# Substitutions in a minibinder against a pentapeptide repeat protein

The target was a pentapeptide repeat-containing protein from Hyphomicrobiales, possibly a single domain of it.

Target sequence: MTQAARSAAPREFKIDLSGTFIRRTDLSNADLEGADFRGADCAFVNFRGANMRDAKLDGANLRGADFTGARNLTRTQIATAIVDERTILPDDLGD

Starting minibinder, 94 residues: NSPGNYFIKKDGIRVFIIFPAGERLTPEERRLADKLAQMLIKLAEEGKVTDENVQRAKDEVQRLLDEKGIPRKLEVIFKIDPKTGNATFAIIVQ

Computed backbone of the complex, before any changes:
């Protein structure tokens, strides 16, 4: 029986912040894997060092957001969000 | 293996607790995060979820962390579902 392996990705940990106003919030180093930020206002949010694996950013306002050192962030995730020249992207932005 | 983030649920109110990847909260950190979650749930039950009241609840628990020398920083985000009135909170523990 492989019960332990099946608990590795608990369904109940899907963070839903879609549509929220979270401007200037400090989310540095946070584990945001799978978190839903679609349509959220994340302007000037500190995402430094955050785990962005599979986070949903469609339509999110990322103007001025700081992704320095963010992990597992992809170009596809960013392409669907709203950025500007003040948005700081990590050096290792994935595909 | 064990997930870091967790949530507390009561009557349609949900409070997510979010902290750095690969970390675990100590028992005292967990107790204080849970205390803040219970304060937020109470605000929701009383229909008093406002930016000011949420900030006050966060500041009270932050002061307790500071007094105990625990170097965590708290932030709180919330939304209210306009159809149901249900509150969702996220407590970010840095």
């Amino acid at each position: 029986m492989t019960q332990a392996a099946r608990s590795a990705a608990p369904r109940e940990f899907k963070i839903d912040l879609s549509g929220t106003f979270i401007r200037r919030t400090d989310l540095s180093n946070a584990d945001l894997e799978g978190a839903d930020f679609r349509g959220a206002d994340c302007a000037f949010v500190n995402f430094r060092g955050a785990n962005m694996r599979d986070a949903k950013l469609d339509g999110a306002n990322l103007r001025g957001a700081d992704f320095t050192g963010a992990r597992n962030l992809t170009r596809t995730q960013i392409a669907t969000a709203i950025v500007d020249e003040r948005t700081i992207l990590p050096d290792d932005l994935g595909d | 293996n064990s997930p870091g983030n967790y949530f507390i649920k009561k009557d349609g109110i949900r409070v997510f607790i979010i902290f750095p990847a690969g970390e675990r909260l100590t028992p005292e950190e967990r107790r204080l995060a849970d205390k803040l979650a219970q304060m937020l749930i109470k605000l929701a039950e009383e229909g008093k979820v406002t930016d000011e009241n949420v900030q006050r609840a966060k500041d009270e628990v932050q002061r307790l962390l500071d007094e105990k020398g625990i170097p965590r920083k708290l932030e709180v985000i919330f939304k209210i579902d306009p159809k149901t009135g249900n509150a969702t909170f996220a407590i970010i523990v840095q």

The site lay in loops toward the target's N-terminus. It mixed hydrophobic residues, including Phe13, Ile15, Leu17 and Leu27, with polar ones such as Asp16, Asp26, Asn29 and Asp31.

All structures and outcomes here were model predictions, and experiments might show something different. Each mutant was built on and compared with the reference, meaning the best design so far, initially the starting sequence.

## Isoleucine 18 to leucine

Binder Ile18, on the second strand, rested against target Ile15. With leucine there, the modelled interface deteriorated. Leu18 still reached Ile15, but the binder shifted on the target, suggesting that side-chain shape mattered as well as hydrophobicity.

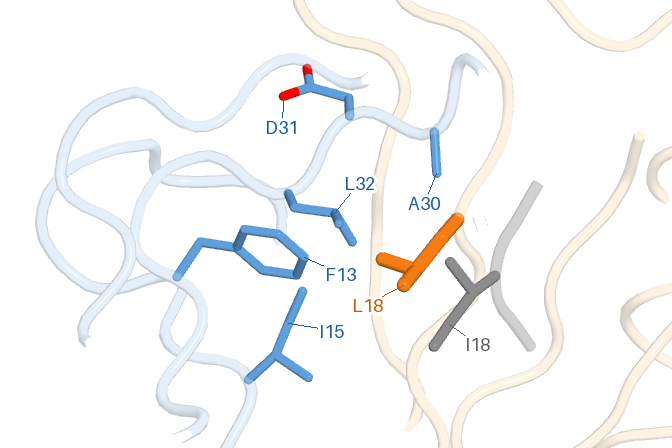
Isoleucine 18 (gray) to leucine (orange), with target Phe13, Ile15 and Leu32 among the residues in blue. Each close-up shows one of several predicted models, with close polar atoms joined by dashes; some don't hold up in repeat predictions, and the text doesn't count them.

## Asparagine 5 to lysine

The binder's loop residue Asn5 formed a hydrogen bond to the backbone of target Asp31. The substitution was computed to be about neutral and was not kept. Lys5 made a salt bridge to Asp31, bonded to the backbone of target Glu33 and lay against Phe13. Elsewhere, binder Ile18 gained target Ala30, while binder Ala21 lost Asp31. One set of contacts had apparently replaced another of similar worth.

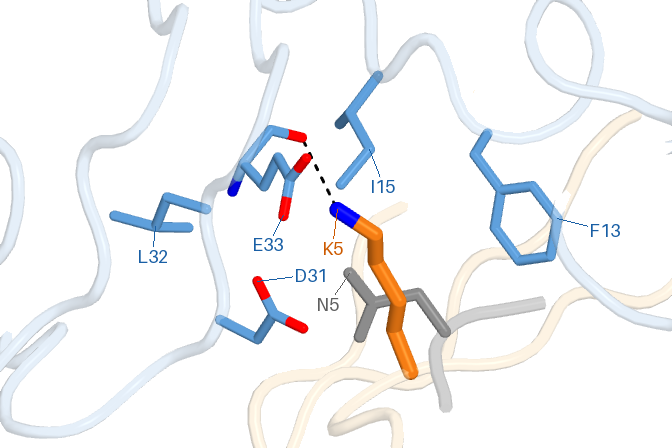
Asparagine 5 to lysine, beside target Phe13, Asp31 and Glu33.

## Isoleucine 92 to glutamate

On the binder's fourth strand, Ile92 sat against target Leu27. The modelled interface deteriorated sharply, and the mutant could not be placed reliably on the target. A carboxylate is costly to remove from water and gets no compensation from a leucine, which probably explained the loss.

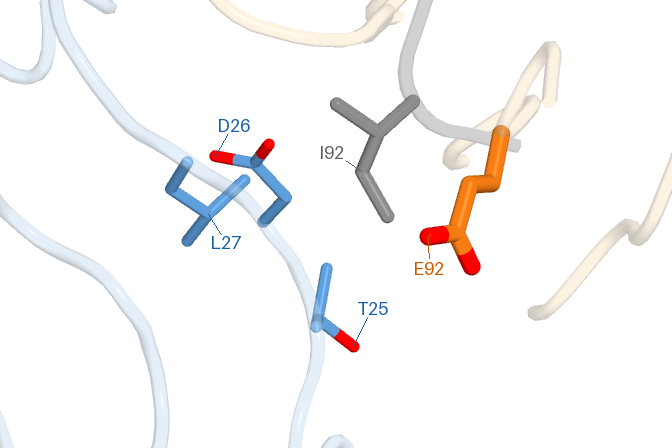
Isoleucine 92 to glutamate, near target Thr25, Asp26 and Leu27.

## Phenylalanine 16 to valine and isoleucine 18 to methionine

Binder Phe16 covered target Lys14 and Ile15, sharing the latter with binder Ile18. The pair was computed to be unfavorable. Both new side chains met Ile15, but Val16 fell short of Lys14, and binder Phe19 and Ala21 lost their contacts with target Asp31. Reduced coverage or methionine's flexibility could have been responsible; neither substitution was tested alone.

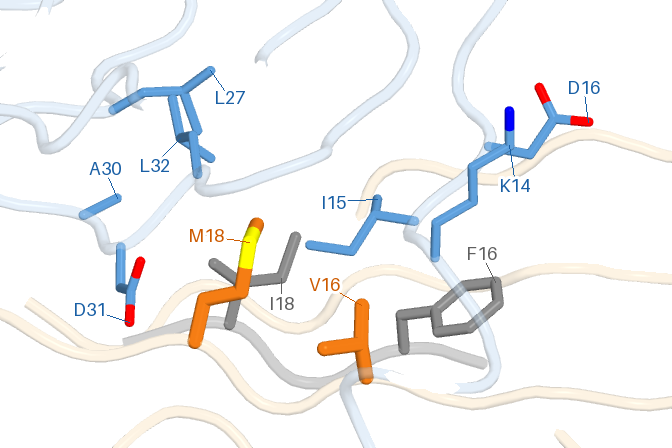
Phenylalanine 16 to valine and isoleucine 18 to methionine, with target Lys14, Ile15 and Asp31.

## Asparagine 5 to leucine and phenylalanine 7 to glutamate

Binder Asn5 held the backbone of target Asp31, whereas Phe7, on the binder's first strand, had no consistent partner. The modelled interface deteriorated in this mutant, leaving its position uncertain. Leucine's side chain cannot form hydrogen bonds, and glutamate brought negative charge toward an already acidic site, so either may have contributed.

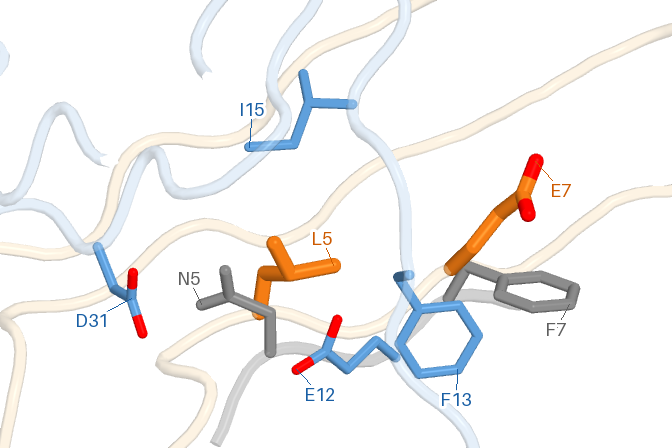
Asparagine 5 to leucine and phenylalanine 7 to glutamate, near target Glu12, Phe13 and Asp31.

## Isoleucine 18 to tryptophan and isoleucine 92 to arginine

These binder isoleucines contacted target Ile15 and Leu27, respectively. Replacing both was computed to be strongly unfavorable, and no dependable arrangement of the complex emerged. Crowding at 18 and charge at 92 were plausible causes, consistent with the earlier single substitutions but inseparable here.

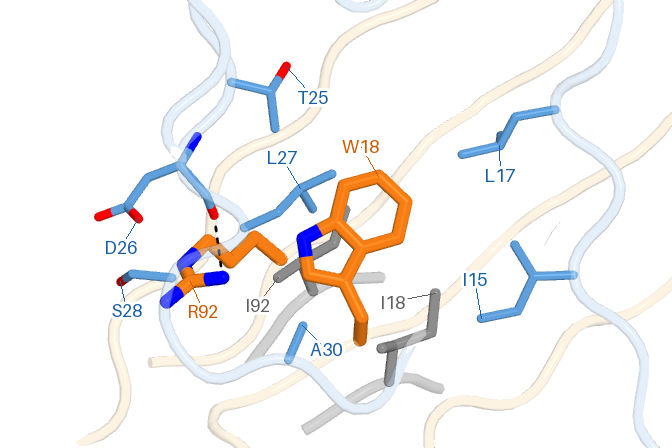
Isoleucine 18 to tryptophan and isoleucine 92 to arginine, with target Ile15, Leu17 and Leu27.

## Lysine 79 to isoleucine

From the binder's third strand, Lys79 made a salt bridge with target Asp16, hydrogen-bonded to the side chain and backbone of Ser18, and leaned on Thr20. Isoleucine made the modelled interface deteriorate. The mutant's placement was unreliable, probably because a hydrocarbon could not replace the polar interactions of the lysine's amino group.

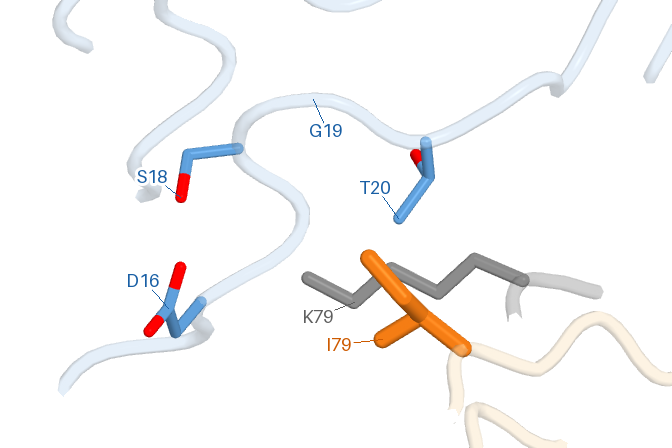
Lysine 79 to isoleucine, facing target Asp16, Ser18 and Thr20.

## Phenylalanine 19 to tyrosine

Phe19, in a binder loop, shared a backbone-to-backbone hydrogen bond with target Asp31. The computed outcome was essentially unchanged, so the reference stayed. The binder shifted, and Tyr19 only grazed target Ala30 and Asp31. The contacts did not explain why this rearrangement came at no evident cost.

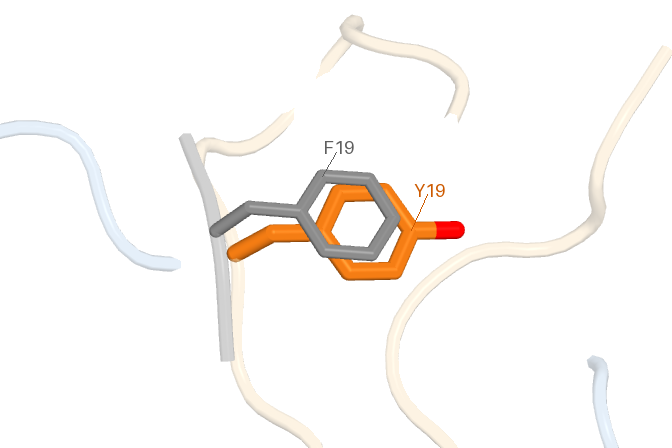
Phenylalanine 19 to tyrosine, with no target residue near enough to draw.

## Alanine 21 to proline and glutamate 75 to arginine

Binder Ala21 bonded through its backbone to that of target Asn29 and touched Asp31. Binder Glu75, on the third strand, just brushed target Thr25 and Asp26. Together the substitutions caused a large deterioration of the modelled interface, with no trustworthy geometry to inspect. Proline lacks an amide hydrogen and restricts the backbone, so it may have disrupted the Asn29 bond, although arginine could not be excluded as the cause.

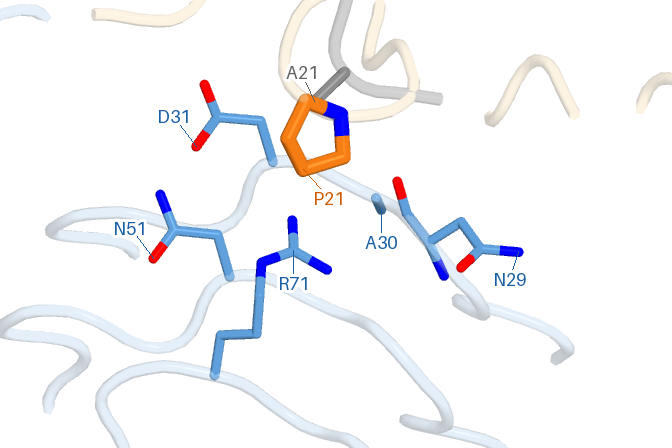
Alanine 21 to proline, beside target Asn29, Ala30 and Asp31.

## Glutamate 75 to serine

This mutant altered only binder Glu75, with its marginal approach to target Thr25 and Asp26. Serine was computed to make little difference and was not retained. It had no stable target contact. Elsewhere, binder Ile8 met target Ala4, and target Arg6 paired with binder Asp34 while nearing the like-charged binder Arg30. Removing the negative charge at 75 seemed insufficient on its own.

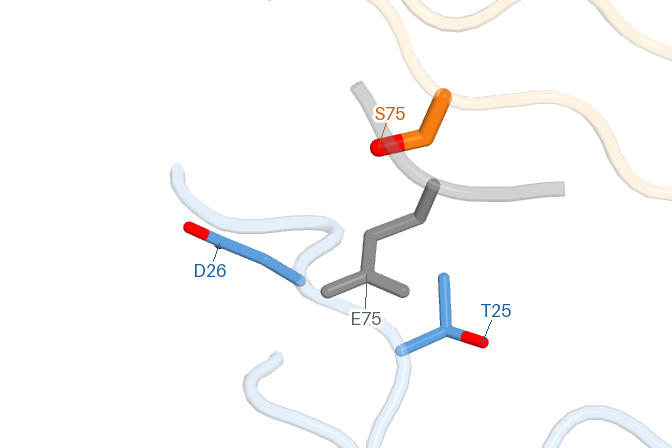
Glutamate 75 to serine, near target Thr25 and Asp26.

## Phenylalanine 7 to leucine

Binder Phe7 made no lasting contact with the target. With leucine, the modelled interface improved, and this mutant became the reference. Leu7 settled against target Phe13, suggesting that the smaller, branched side chain fitted beside that ring more readily than phenylalanine had.

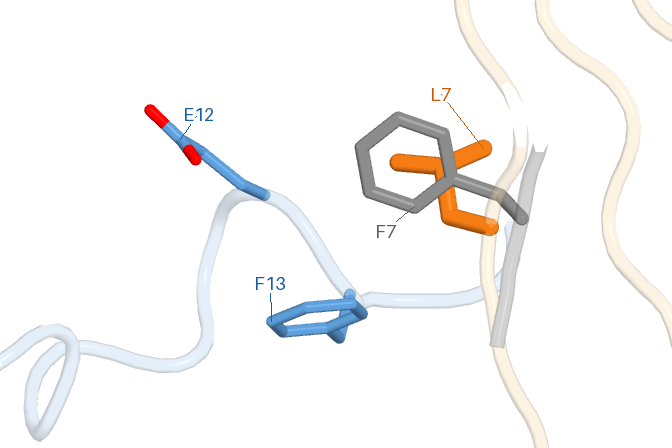
Phenylalanine 7 to leucine, with target Glu12 and Phe13.

## Glutamate 75 to isoleucine

In the Leu7 reference, binder Glu75 still only skimmed target Thr25 and Asp26. Isoleucine was computed to be highly favorable and was carried forward. Ile75 pressed against Asp26, although binder Gln94 lost its hydrogen bond to the backbone of target Ser28. Since serine had also removed the charge without benefit, the gain likely came from added packing, perhaps helped by isoleucine's preference for strands.

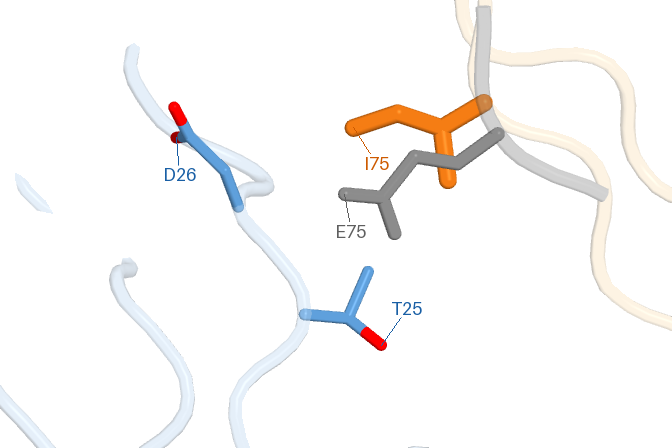
Glutamate 75 to isoleucine, alongside target Thr25 and Asp26.

## Asparagine 5 to phenylalanine

Binder Asn5 had kept its hydrogen bond to the backbone of target Asp31. The modelled interface deteriorated severely on its replacement, and the mutant had no well-defined position. Lysine had been tolerated here while bonding to the target backbone, so a bulky ring without that ability was probably a poor match.

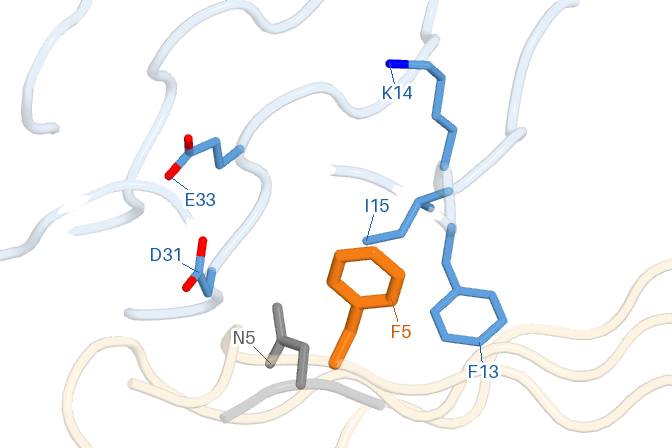
Asparagine 5 to phenylalanine, near target Phe13, Asp31 and Glu33.

## Phenylalanine 19 to leucine

Binder Phe19 engaged target Asp31 backbone to backbone. Leucine improved the modelled interface and joined Leu7 and Ile75 in the reference. The backbone bond persisted, binder Ile18 gained target Leu32, and binder Lys79 came away from target Thr20. The benefit was probably indirect, arising from how the loop and adjoining strand were seated.

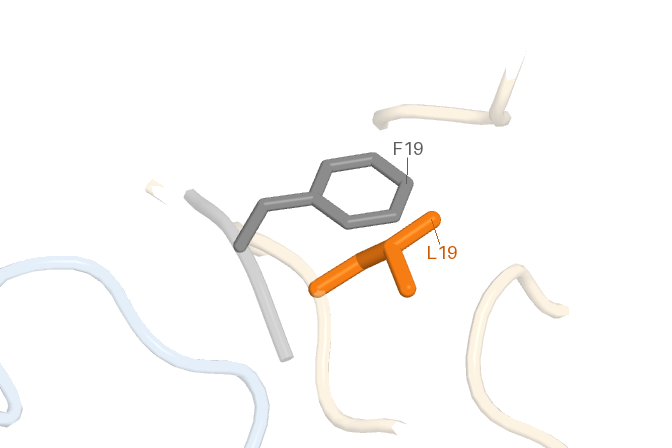
Phenylalanine 19 to leucine, with no target residue within drawing distance.

## Alanine 21 to valine and isoleucine 77 to valine

Binder Ala21 contacted target Asn29 and Asp31, while Ile77, on the binder's third strand, lay against target Leu17 and Ile22. This combination was computed to be favorable, and both valines entered the reference.

Val21 preserved the Asn29 backbone bond and the Asp31 contact, and extended to target Asn51 and Arg71. Val77 instead met target Thr20, which binder Lys79 also regained. Binder Ala90 reached target Leu17, and the backbone of binder Asn1 bonded to target Glu33. Wider coverage at 21 and repacking around 77 were both plausible contributors, but neither was isolated.

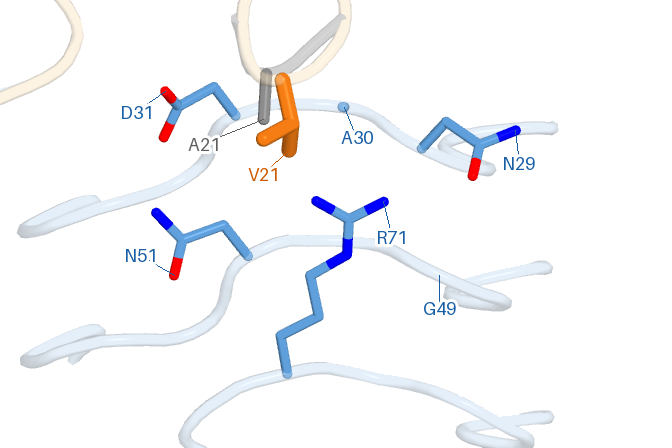
Alanine 21 to valine, with target Asn29, Asp31, Asn51 and Arg71.

## Valine 77 to serine and phenylalanine 78 to asparagine

Binder Val77 rested on target Thr20, which its neighbor Phe78 touched only lightly. The double substitution was computed to be very unfavorable. Ser77 made glancing contact with target Leu17 and Ile22, and Asn78 remained marginal at Thr20. Binder Ile75 gained target Thr25, but binder Asn1 lost its bond to target Glu33. The polar replacements may have thinned the interface packing or destabilized the strand itself.

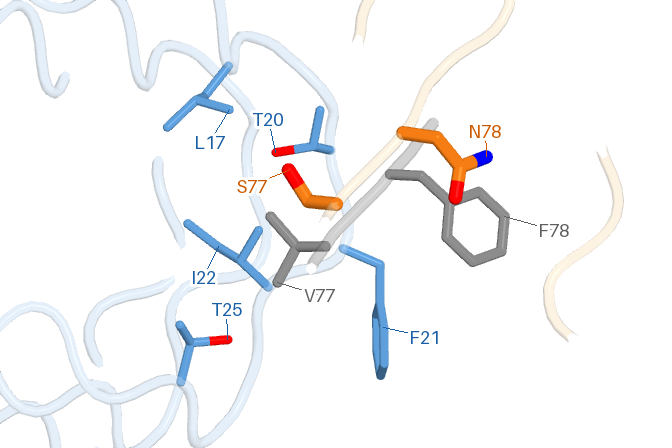
Valine 77 to serine and phenylalanine 78 to asparagine, near target Leu17, Thr20 and Ile22.

## The final design and what the predictions favored

The best design combined phenylalanine 7 to leucine, phenylalanine 19 to leucine, alanine 21 to valine, glutamate 75 to isoleucine and isoleucine 77 to valine. Its modelled interface was greatly improved over the start and was predicted with confidence.

Final sequence: NSPGNYLIKKDGIRVFIILPVGERLTPEERRLADKLAQMLIKLAEEGKVTDENVQRAKDEVQRLLDEKGIPRKLIVVFKIDPKTGNATFAIIVQ

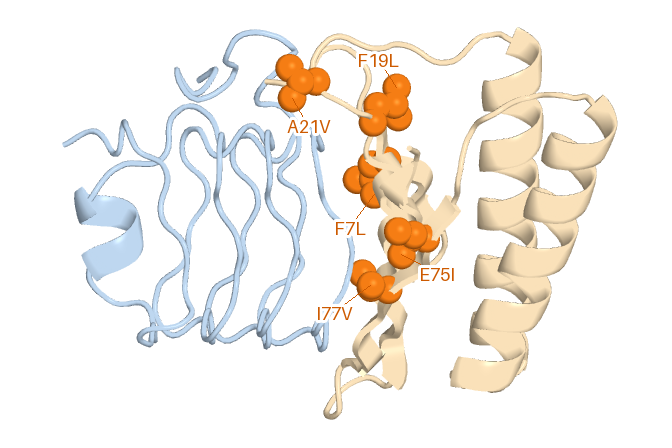
The whole final complex, with the target pale blue, the binder pale orange and the substituted side chains as orange spheres.

The predictions favored medium-sized aliphatic side chains across much of the binder: Leu7 on target Phe13, Ile18 on Ile15 and Leu32, Ile92 on Leu27, and especially Ile75 on Asp26. Valines at 21 and 77 were favored as a pair, and the binder's Phe16 ring spanned target Phe13 through Asp16.

Polar contacts complemented this packing. Binder Lys79 engaged target Asp16 and Ser18, and binder Arg14 also paired with Asp16. Position 5 suited a side chain able to bond to the target backbone, while the backbones of binder Leu19 and Val21 held target Asp31 and Asn29.

The predictions argued against nonpolar replacements at binder positions 5 and 79, charge at 92, and reshaping Ile18. A smaller residue at 16, glutamate at 7, proline at 21, arginine at 75 and polar residues at 77 and 78 also appeared in unfavorable mutants, but only in combinations, so their individual costs remained uncertain.